# Fitting a nanobody to a Pontibacter phosphoribosylpyrophosphate synthetase

A surface that mixes aromatic and aliphatic side chains with threonines, amides and charged groups poses a double problem: a binder has to cover the nonpolar parts closely without leaving buried polar groups unpaired. The site here was such a surface, spread over helices, strands and loops of a phosphoribosylpyrophosphate synthetase from Pontibacter, possibly a single domain of it. The binder was a nanobody (VHH) of 122 residues.

Target sequence: MPSYSTLQEAIAALREQGFTHTFIIQNKQIFCPDREQTINPEQLTLLERHPIADPQLGQRELYGFRTHDGALALMTNTYAEYEPEVFENIFSRCVHHTTRRA

Starting nanobody: QVQLVESGGGSAQPGGSLRLSCAVSGSLSGLQFVGWFRQAPGKQRELVARISAYDGTPNYADSVKGRFTISRDNGWNTVYLQSNSLKPEDSAVYYCNVIRFDRPLLILANYWGQGTQVTVSS

Backbone model:
């Protein structure tokens, strides 16, 4: 329920809460540079989803994920600006009890 | 910082060819895409061609498929656009573009050149 006024603020807050890993999409897969590993989206739990209206960066979303082995990682939706279908395919496969889209 | 300098623009007749070059300098850490955009007067900037830094796969706008070829050198220090079978509709300012992952902000950041004019006579 916290709301953040900038992406940088949100990232710092979640890093302090233990989200120390980073996810990025490359080659149509989630990649964690900290572990040099490709991540299976179906094995992730989405713990946090923060929409942010950043004054400099515009509308962004920050996601906090937990891996199957308990690591906490952050990702944003920035890739969707370049490859929206790839992003949606990957994000829809991230596990959780989300309402199905209409 | 990434700096981009385009060259190779100029005038061509319909059916002609131009080869655009982009000199890329600065940090390439986290490089995701290199590419070319164009903007004609009164229109929005549009993608022409892009290469994925991961696997070198090119993607093209439908309007240029089969006519334009994007390529790069081994070090990603020069990006090329071979523009064949030019049409008056290809007249625009062409911009080189680099996209890098910005790890502190977890975003993809865009870098742009100042552009090179391509004019195809009608």
């Amino acid at each position: 329920m916290p709301s953040y006024s900038t992406l940088q603020e949100a990232i710092a807050a979640l890093r302090e809460q233990g989200f120390t890993h980073t996810f990025i999409i490359q080659n149509k897969q989630i990649f964690c540079p900290d572990r040099e590993q490709t991540i299976n989206p179906e094995q992730l739990t989405l713990l946090e989803r923060h929409p942010i209206a950043d004054p400099q960066l515009g509308q962004r979303e920050l996601y906090g994920f937990r891996t199957h082995d308990g690591a906490l990682a952050l990702m944003t939706n920035t890739y969707a600006e370049y490859e929206p279908e790839v992003f949606e395919n990957i994000f829809s496969r991230c596990v959780h009890h989300t309402t199905r889209r209409a | 910082q990434v700096q981009l300098v385009e060259s190779g623009g100029g005038s061509a007749q319909p059916g002609g060819s131009l080869r655009l070059s982009c000199a890329v300098s600065g940090s390439l850490s986290g490089l995701q895409f290199v590419g070319w955009f164009r903007q004609a007067p009164g229109k929005q900037r549009e993608l022409v061609a892009r290469i994925s830094a991961y696997d070198g796969t090119p993607n093209y706008a439908d309007s240029v498929k089969g006519r334009f070829t994007i390529s790069r050198d081994n070090g990603w220090n020069t990006v090329y656009l071979q523009s064949n079978s030019l049409k008056p509709e290809d007249s625009a300012v062409y911009y080189c573009n680099v996209i890098r992952f910005d790890r502190p902000l977890l975003i993809l950041a865009n870098y742009w050149g100042q552009g090179t004019q391509v004019t195809v006579s009608s």

All structures, and every verdict on whether binding rose or fell, came from computation rather than measurement. Numbering runs sequentially along each chain and follows no antibody scheme.

In the starting model, the binder's CDR3 supplied most of the interface. Its Phe101 lay on the target's strand residues Thr22 and Ile24, and its Arg103 formed a salt bridge with the target's Asp34. Binder Leu106 sat against target Ile11, Thr22, Leu74 and Thr76, while binder Ile99, Leu108 and Asn110 gathered around target Tyr82. Outside CDR3, binder Phe33 met target Tyr79, and binder Tyr54 met target Gln26 and Asn27.

Each mutant was built on the best design so far, called the baseline, and compared with it. Its swaps were carried forward only if it came out ahead.

## 1. I107W

I107W, compared with the starting design, was predicted to reduce affinity for the target sharply. The binder's Ile107, in CDR3, had rested against the target's Leu57 and Thr78, and tryptophan reached the same residues. The larger ring thus found no new partners, although the contacts alone did not explain so large a loss.

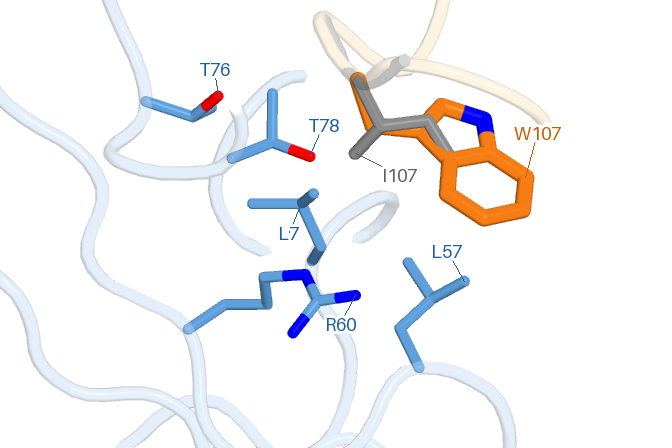
The I107W swap near target Leu57, Arg60 and Thr78, with the old side chain in gray, the new one in orange and target residues in blue. The close-ups each come from a single predicted structure, whose polar contacts are dashed; the text goes by what most predictions agree on, which may be fewer bonds.

## 2. R50D/I107S

In silico, the R50D/I107S mutant's affinity fell far below the baseline's. Binder Arg50, in CDR2, had only grazed target Tyr82, while Ile107 had provided a nonpolar contact with target Leu57 and Thr78. The mutant could not be placed reliably on the target. Either the charge reversal near the tyrosine or the small polar serine could have been responsible.

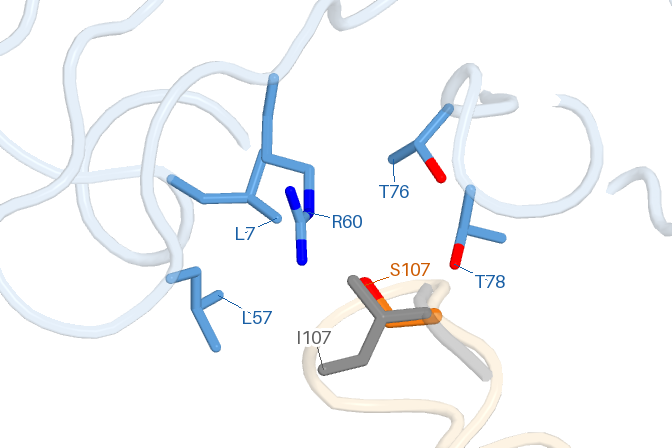
The I107S swap, with target Leu7, Leu57, Arg60, Thr76 and Thr78.

## 3. S52N/R103A

With S52N/R103A, the complex was expected to form more readily, and this mutant became the baseline. In CDR2, Ser52 had made no lasting contact, whereas Asn52 just reached the target's Tyr79 and Glu83. Alanine at CDR3 position 103 gave up the salt bridge to target Asp34. Elsewhere, binder Phe33 gained contact with Glu83, and binder Asp55 paired with target Lys28.

Neither swap could be credited alone, but the Asp34 salt bridge was evidently dispensable. Exposed ion pairs often contribute little, because water solvates both charges well.

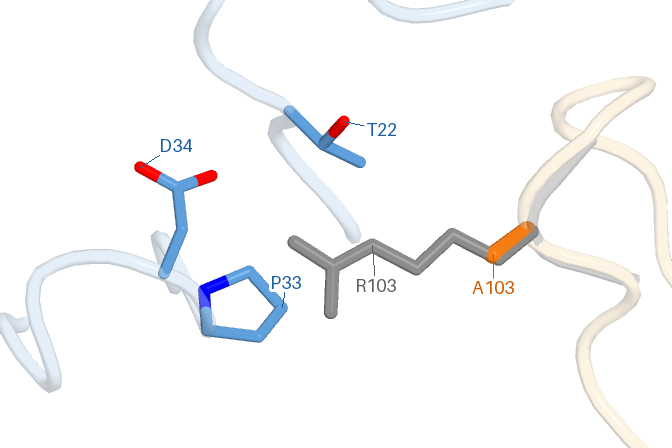
The R103A swap, with target Thr22, Pro33 and Asp34.

## 4. I107W

The predicted consequence of I107W on the new baseline was weakened binding. Isoleucine had touched the target's Leu57, while tryptophan lay against Arg60 and Thr78 instead. The salt bridge from binder Asp55 to target Lys28 also disappeared. An indole can stack favorably on arginine, but here that contact apparently did not repay the losses.

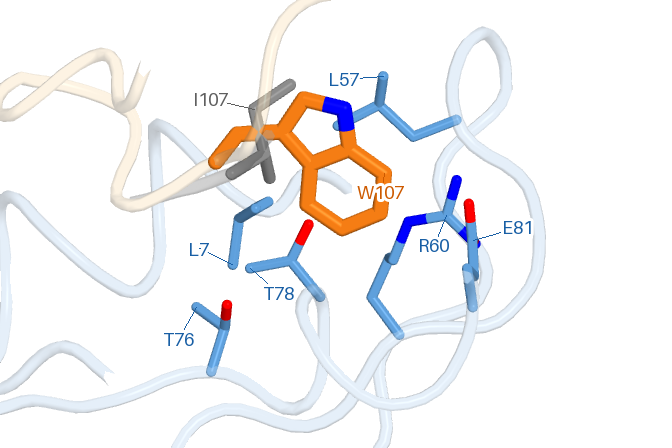
The I107W swap, with target Leu57, Arg60, Thr78 and Glu81.

## 5. L108I

L108I was predicted to lower affinity greatly relative to the baseline. Leu108, in CDR3, had covered the target's helical residues Thr78, Tyr79 and Tyr82 and made a backbone hydrogen bond to Thr78. Isoleucine lost both that bond and the Tyr79 contact. Binder Phe101 also left target Thr22, and binder Ile107 left target Leu57, although binder Leu105 gained a backbone hydrogen bond to target Gln8.

Leucine and isoleucine are isomers, so shape was the likely issue. Branching next to the backbone may have disturbed how the loop sat.

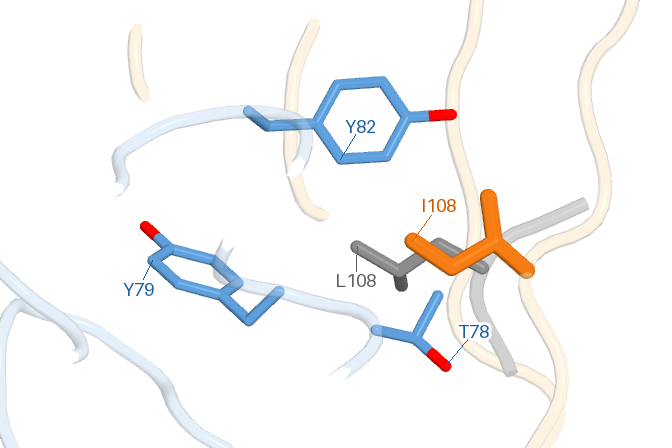
The L108I swap, with target Thr78, Tyr79 and Tyr82.

## 6. L105T/L108G

The modelled affinity of L105T/L108G declined steeply from the baseline. These CDR3 leucines had contacted the target's Gln8 and its Thr78, Tyr79 and Tyr82 patch, respectively. No dependable binding geometry emerged for the mutant. Glycine removed the side chain that covered the tyrosines and probably loosened the loop, though the threonine may have contributed too.

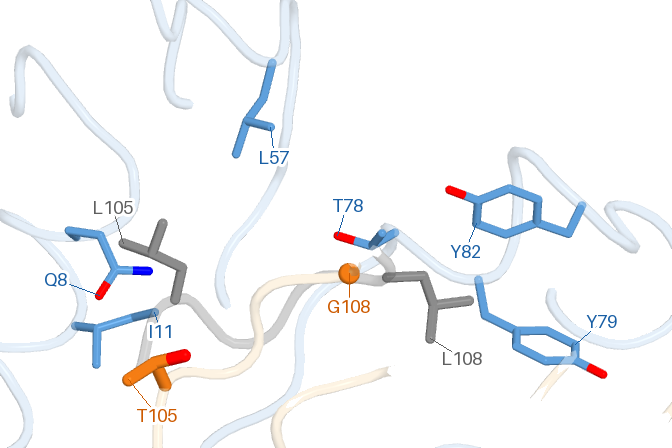
The L105T and L108G swaps, with target Gln8, Ile11, Thr78, Tyr79 and Tyr82.

## 7. P104Q/I107W

Carrying P104Q/I107W, the binder was expected to form its complex less readily than the baseline. Glutamine at CDR3 position 104 only brushed target Ile11, as proline had. Trp107 exchanged the target's Leu57 for Arg60, Thr76, Asn77, Thr78 and Glu81, and the salt bridge from binder Asp55 to target Lys28 was lost again. The ring's wider footprint was mostly polar, which may explain why it brought no evident benefit.

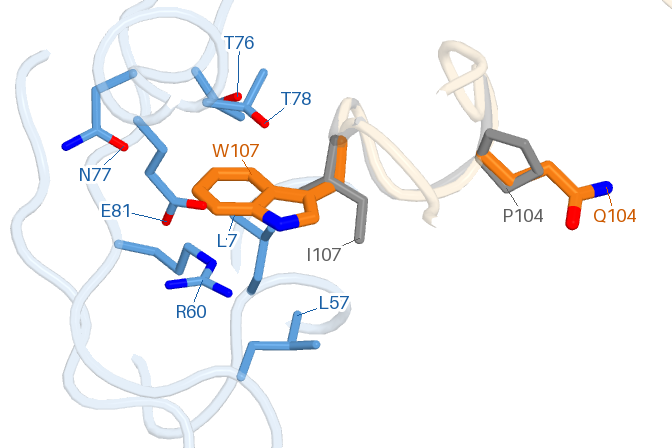
The P104Q and I107W swaps, with target Leu57, Arg60, Thr76, Asn77, Thr78 and Glu81.

## 8. Y54F/L108V

The computed result of Y54F/L108V was much weaker binding. In CDR2, Phe54 stayed against the target's Gln26 and Asn27 but lost the hydrogen bond that tyrosine had made to Gln26. Val108 kept leucine's contacts and added a backbone hydrogen bond to target Tyr82. Binder Asn110 gained contact with that tyrosine, binder Phe33 lost it, and binder Asp55 parted from target Lys28.

These mixed changes did not clearly account for the size of the drop. Valine shares isoleucine's branching, but the missing hydroxyl at position 54 could also have mattered.

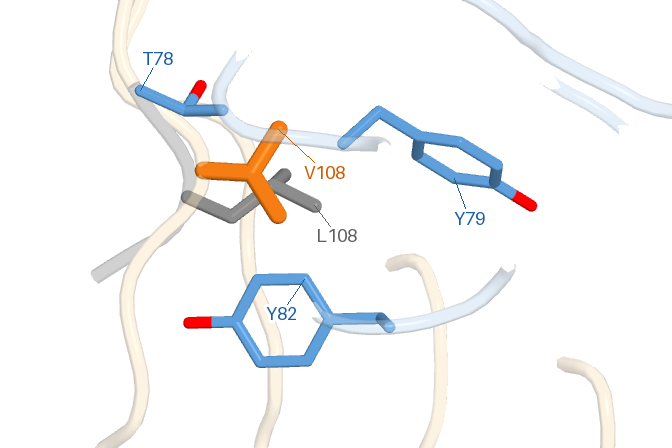
The L108V swap, with target Thr78, Tyr79 and Tyr82.

## 9. I99V

I99V was predicted to enhance affinity for the target, and it joined S52N/R103A in the baseline. Both side chains at this CDR3 position lay against the target's Tyr82. Valine kept a nonpolar surface on the ring with one carbon fewer, and the contacts did not reveal why that helped.

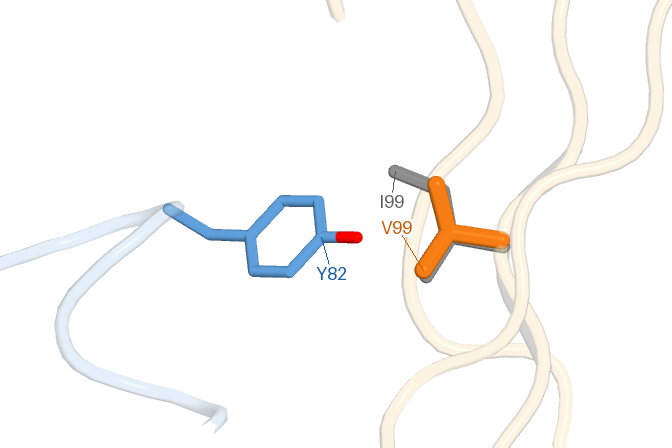
The I99V swap beside target Tyr82.

## 10. V99L/I107W

In silico, V99L/I107W had far lower affinity than the baseline. Binder Val99 had touched target Tyr82, and binder Ile107 had touched target Leu57 and Thr78. With both enlarged, the model gave no trustworthy placement of the nanobody. The added bulk may not have fitted the existing arrangement, but there were no new contacts to check this against.

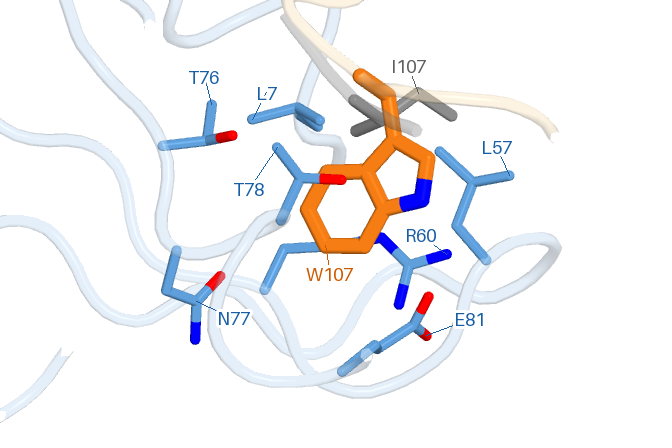
The I107W swap, with target Leu57, Arg60, Thr76, Thr78 and Glu81.

## 11. A103K/I107W

With A103K/I107W, the complex was predicted to form less readily. Unlike alanine, Lys103 reached the target, lying along Thr22 and restoring a salt bridge to Asp34. Trp107 merely retained isoleucine's contacts with target Leu57 and Thr78. Whatever the ion pair contributed, it was not enough to put a tryptophan-bearing mutant ahead.

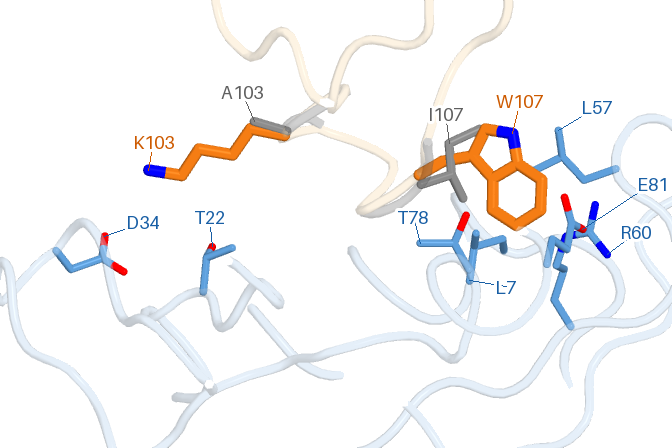
The A103K and I107W swaps, with target Thr22, Asp34, Leu57 and Thr78.

## 12. N52S/R100K/L106P

The expected consequence of N52S/R100K/L106P was weakened binding. In this baseline, Asn52 made a hydrogen bond to the target's Glu83, which the shorter serine lost. Neither residue at position 100 engaged the target consistently. Pro106 preserved leucine's contacts, including the backbone hydrogen bond to target Thr76, and added target Met75.

Binder Phe33 lost the target's Tyr79 and Glu83, and binder Tyr54 shifted from target Gln26 toward Lys28. Binder Gln32 gained contact with Tyr79 and a hydrogen bond to the backbone of target Ile25. The loosened hold around Glu83 was a plausible cause, though no swap was isolated.

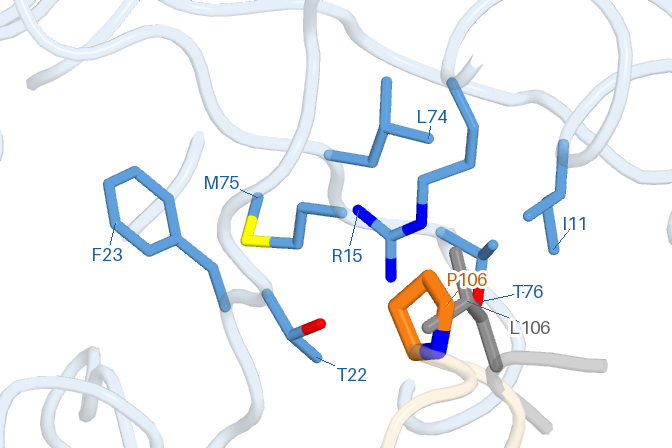
The L106P swap, with target Ile11, Thr22, Leu74, Met75 and Thr76.

## 13. Y54E/F101L

Y54E/F101L, set against the baseline, was predicted to cause a large loss of affinity. Glu54 stayed on the target's Gln26 and hydrogen bonded to the backbone of Asn27, but no longer lay against that residue. Leu101 kept target Ile24 and lost Thr22. Both swaps removed a broad aromatic face, and the new polar bond apparently could not make up for the reduced coverage.

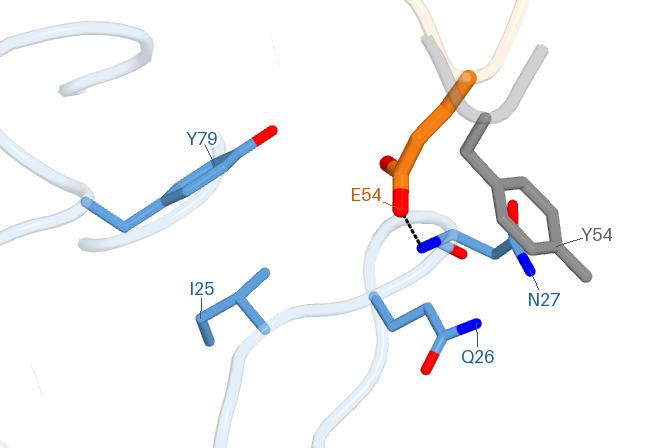
The Y54E swap, with target Ile25, Gln26, Asn27 and Tyr79.

## 14. R50L/L105F/L108I

The computed affinity of R50L/L105F/L108I dropped far below the baseline's. Binder Arg50 had lain against target Tyr82, Leu105 against target Gln8, and Leu108 across target Thr78, Tyr79 and Tyr82. The mutant's position on the target was too uncertain to interpret. Since L108I had been costly by itself, the result said little about the other two swaps.

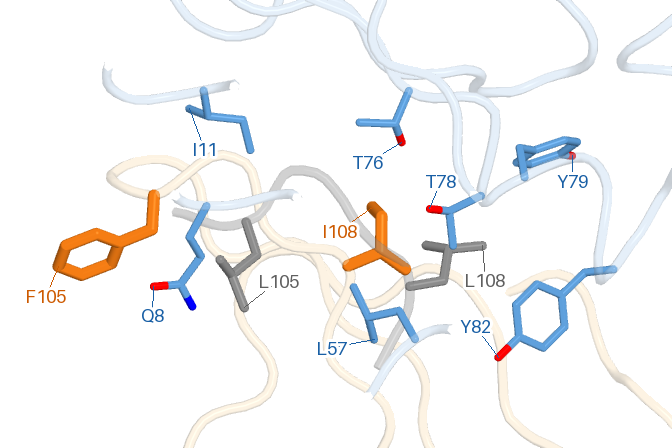
The L105F and L108I swaps, with target Gln8, Thr78, Tyr79 and Tyr82.

## 15. I107W

With I107W alone on the Val99 baseline, the complex was expected to form less readily. Tryptophan kept the target's Thr78 but lost Leu57. In this binding arrangement, the indole seemed to find no nonpolar surface large enough to reward its size.

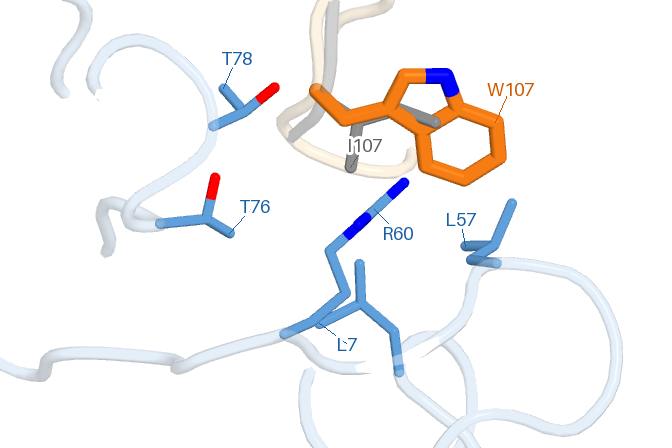
The I107W swap, with target Leu7, Leu57, Arg60, Thr76 and Thr78.

## 16. R50A/V99L/I107W

The predicted consequence of R50A/V99L/I107W was strengthened binding, and all three swaps were kept. The nanobody shifted on the target. Trp107 left the target's Leu57 and Thr78 and settled against Ile11, Thr22, Leu62, Leu74, Met75 and Thr76, a largely nonpolar patch suited to an indole. Binder Leu106, which had occupied much of that patch, lost Ile11 and Leu74, and binder Leu105 left target Gln8.

Ala50 still touched the target's Tyr82, and Leu99 reached both Tyr82 and Thr78. The binder's framework residues Phe37 and Leu47 now met Tyr82 as well, and binder Asn59 hydrogen bonded to its backbone.

This mutant differed from mutant 10 only by R50A, so that swap made the difference in this background. Removing the long arginine probably let Tyr82 settle against the framework, allowing a position in which the tryptophan fitted. R50A was never tested alone.

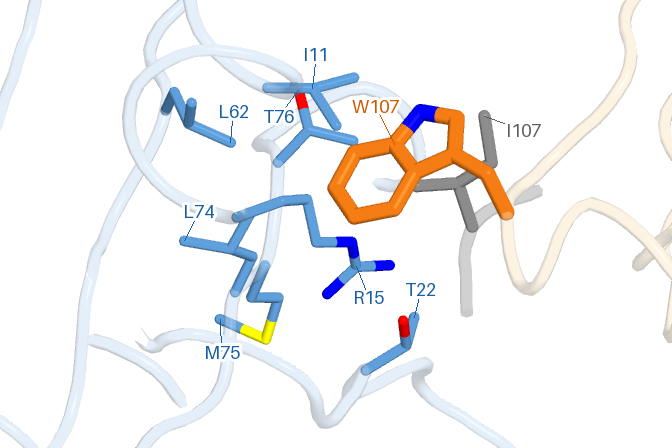
The I107W swap, with the old binder overlaid on the new pose, among target Ile11, Thr22, Leu62, Leu74, Met75 and Thr76.

## The resulting design

Mutant 16 was the best design overall. It carried R50A/S52N/I99L/R103A/I107W relative to the start, was predicted to bind far better than the starting nanobody, and had a confidently modelled interface.

Final nanobody: QVQLVESGGGSAQPGGSLRLSCAVSGSLSGLQFVGWFRQAPGKQRELVAAINAYDGTPNYADSVKGRFTISRDNGWNTVYLQSNSLKPEDSAVYYCNVLRFDAPLLWLANYWGQGTQVTVSS

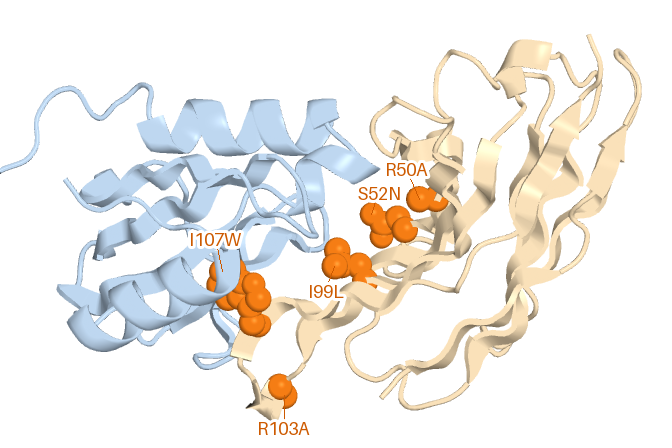
The whole final complex, with the target in pale blue, the binder in pale orange and side chains that differ from the start as orange spheres.

## What the predictions favored

The predictions favored two nonpolar anchors. One was the target's Tyr82, enclosed by the binder's Phe33, Phe37, Leu47, a small Ala50 and an aliphatic Leu99, with hydrogen bonds from binder Asn59 and Asn97. The other was the target patch around Ile11, Leu62 and Leu74, covered by binder Trp107. The two appeared to be coupled, since every Trp107 mutant that retained Arg50 fell behind its baseline.

Around these anchors, the favored design had an asparagine at binder position 52 to bond with target Glu83. It kept aromatics at binder positions 54 and 101, the first against target Gln26 and Asn27 and the second against target Thr22, Ile24 and Pro33. Binder Leu106 ended with backbone hydrogen bonds to target Arg15 and Thr22, and binder Leu108 lay against target Ile24. A salt bridge to target Asp34 was not needed.

The predictions argued against enlarging position 107 without making room at position 50, and against removing the aromatics at 54 and 101 together. Every replacement of Leu108 also fared much worse, though only isoleucine was tried alone and all were tried before the binder shifted. Aspartate and leucine at position 50 appeared only in losing combinations, leaving alanine as the one replacement with support.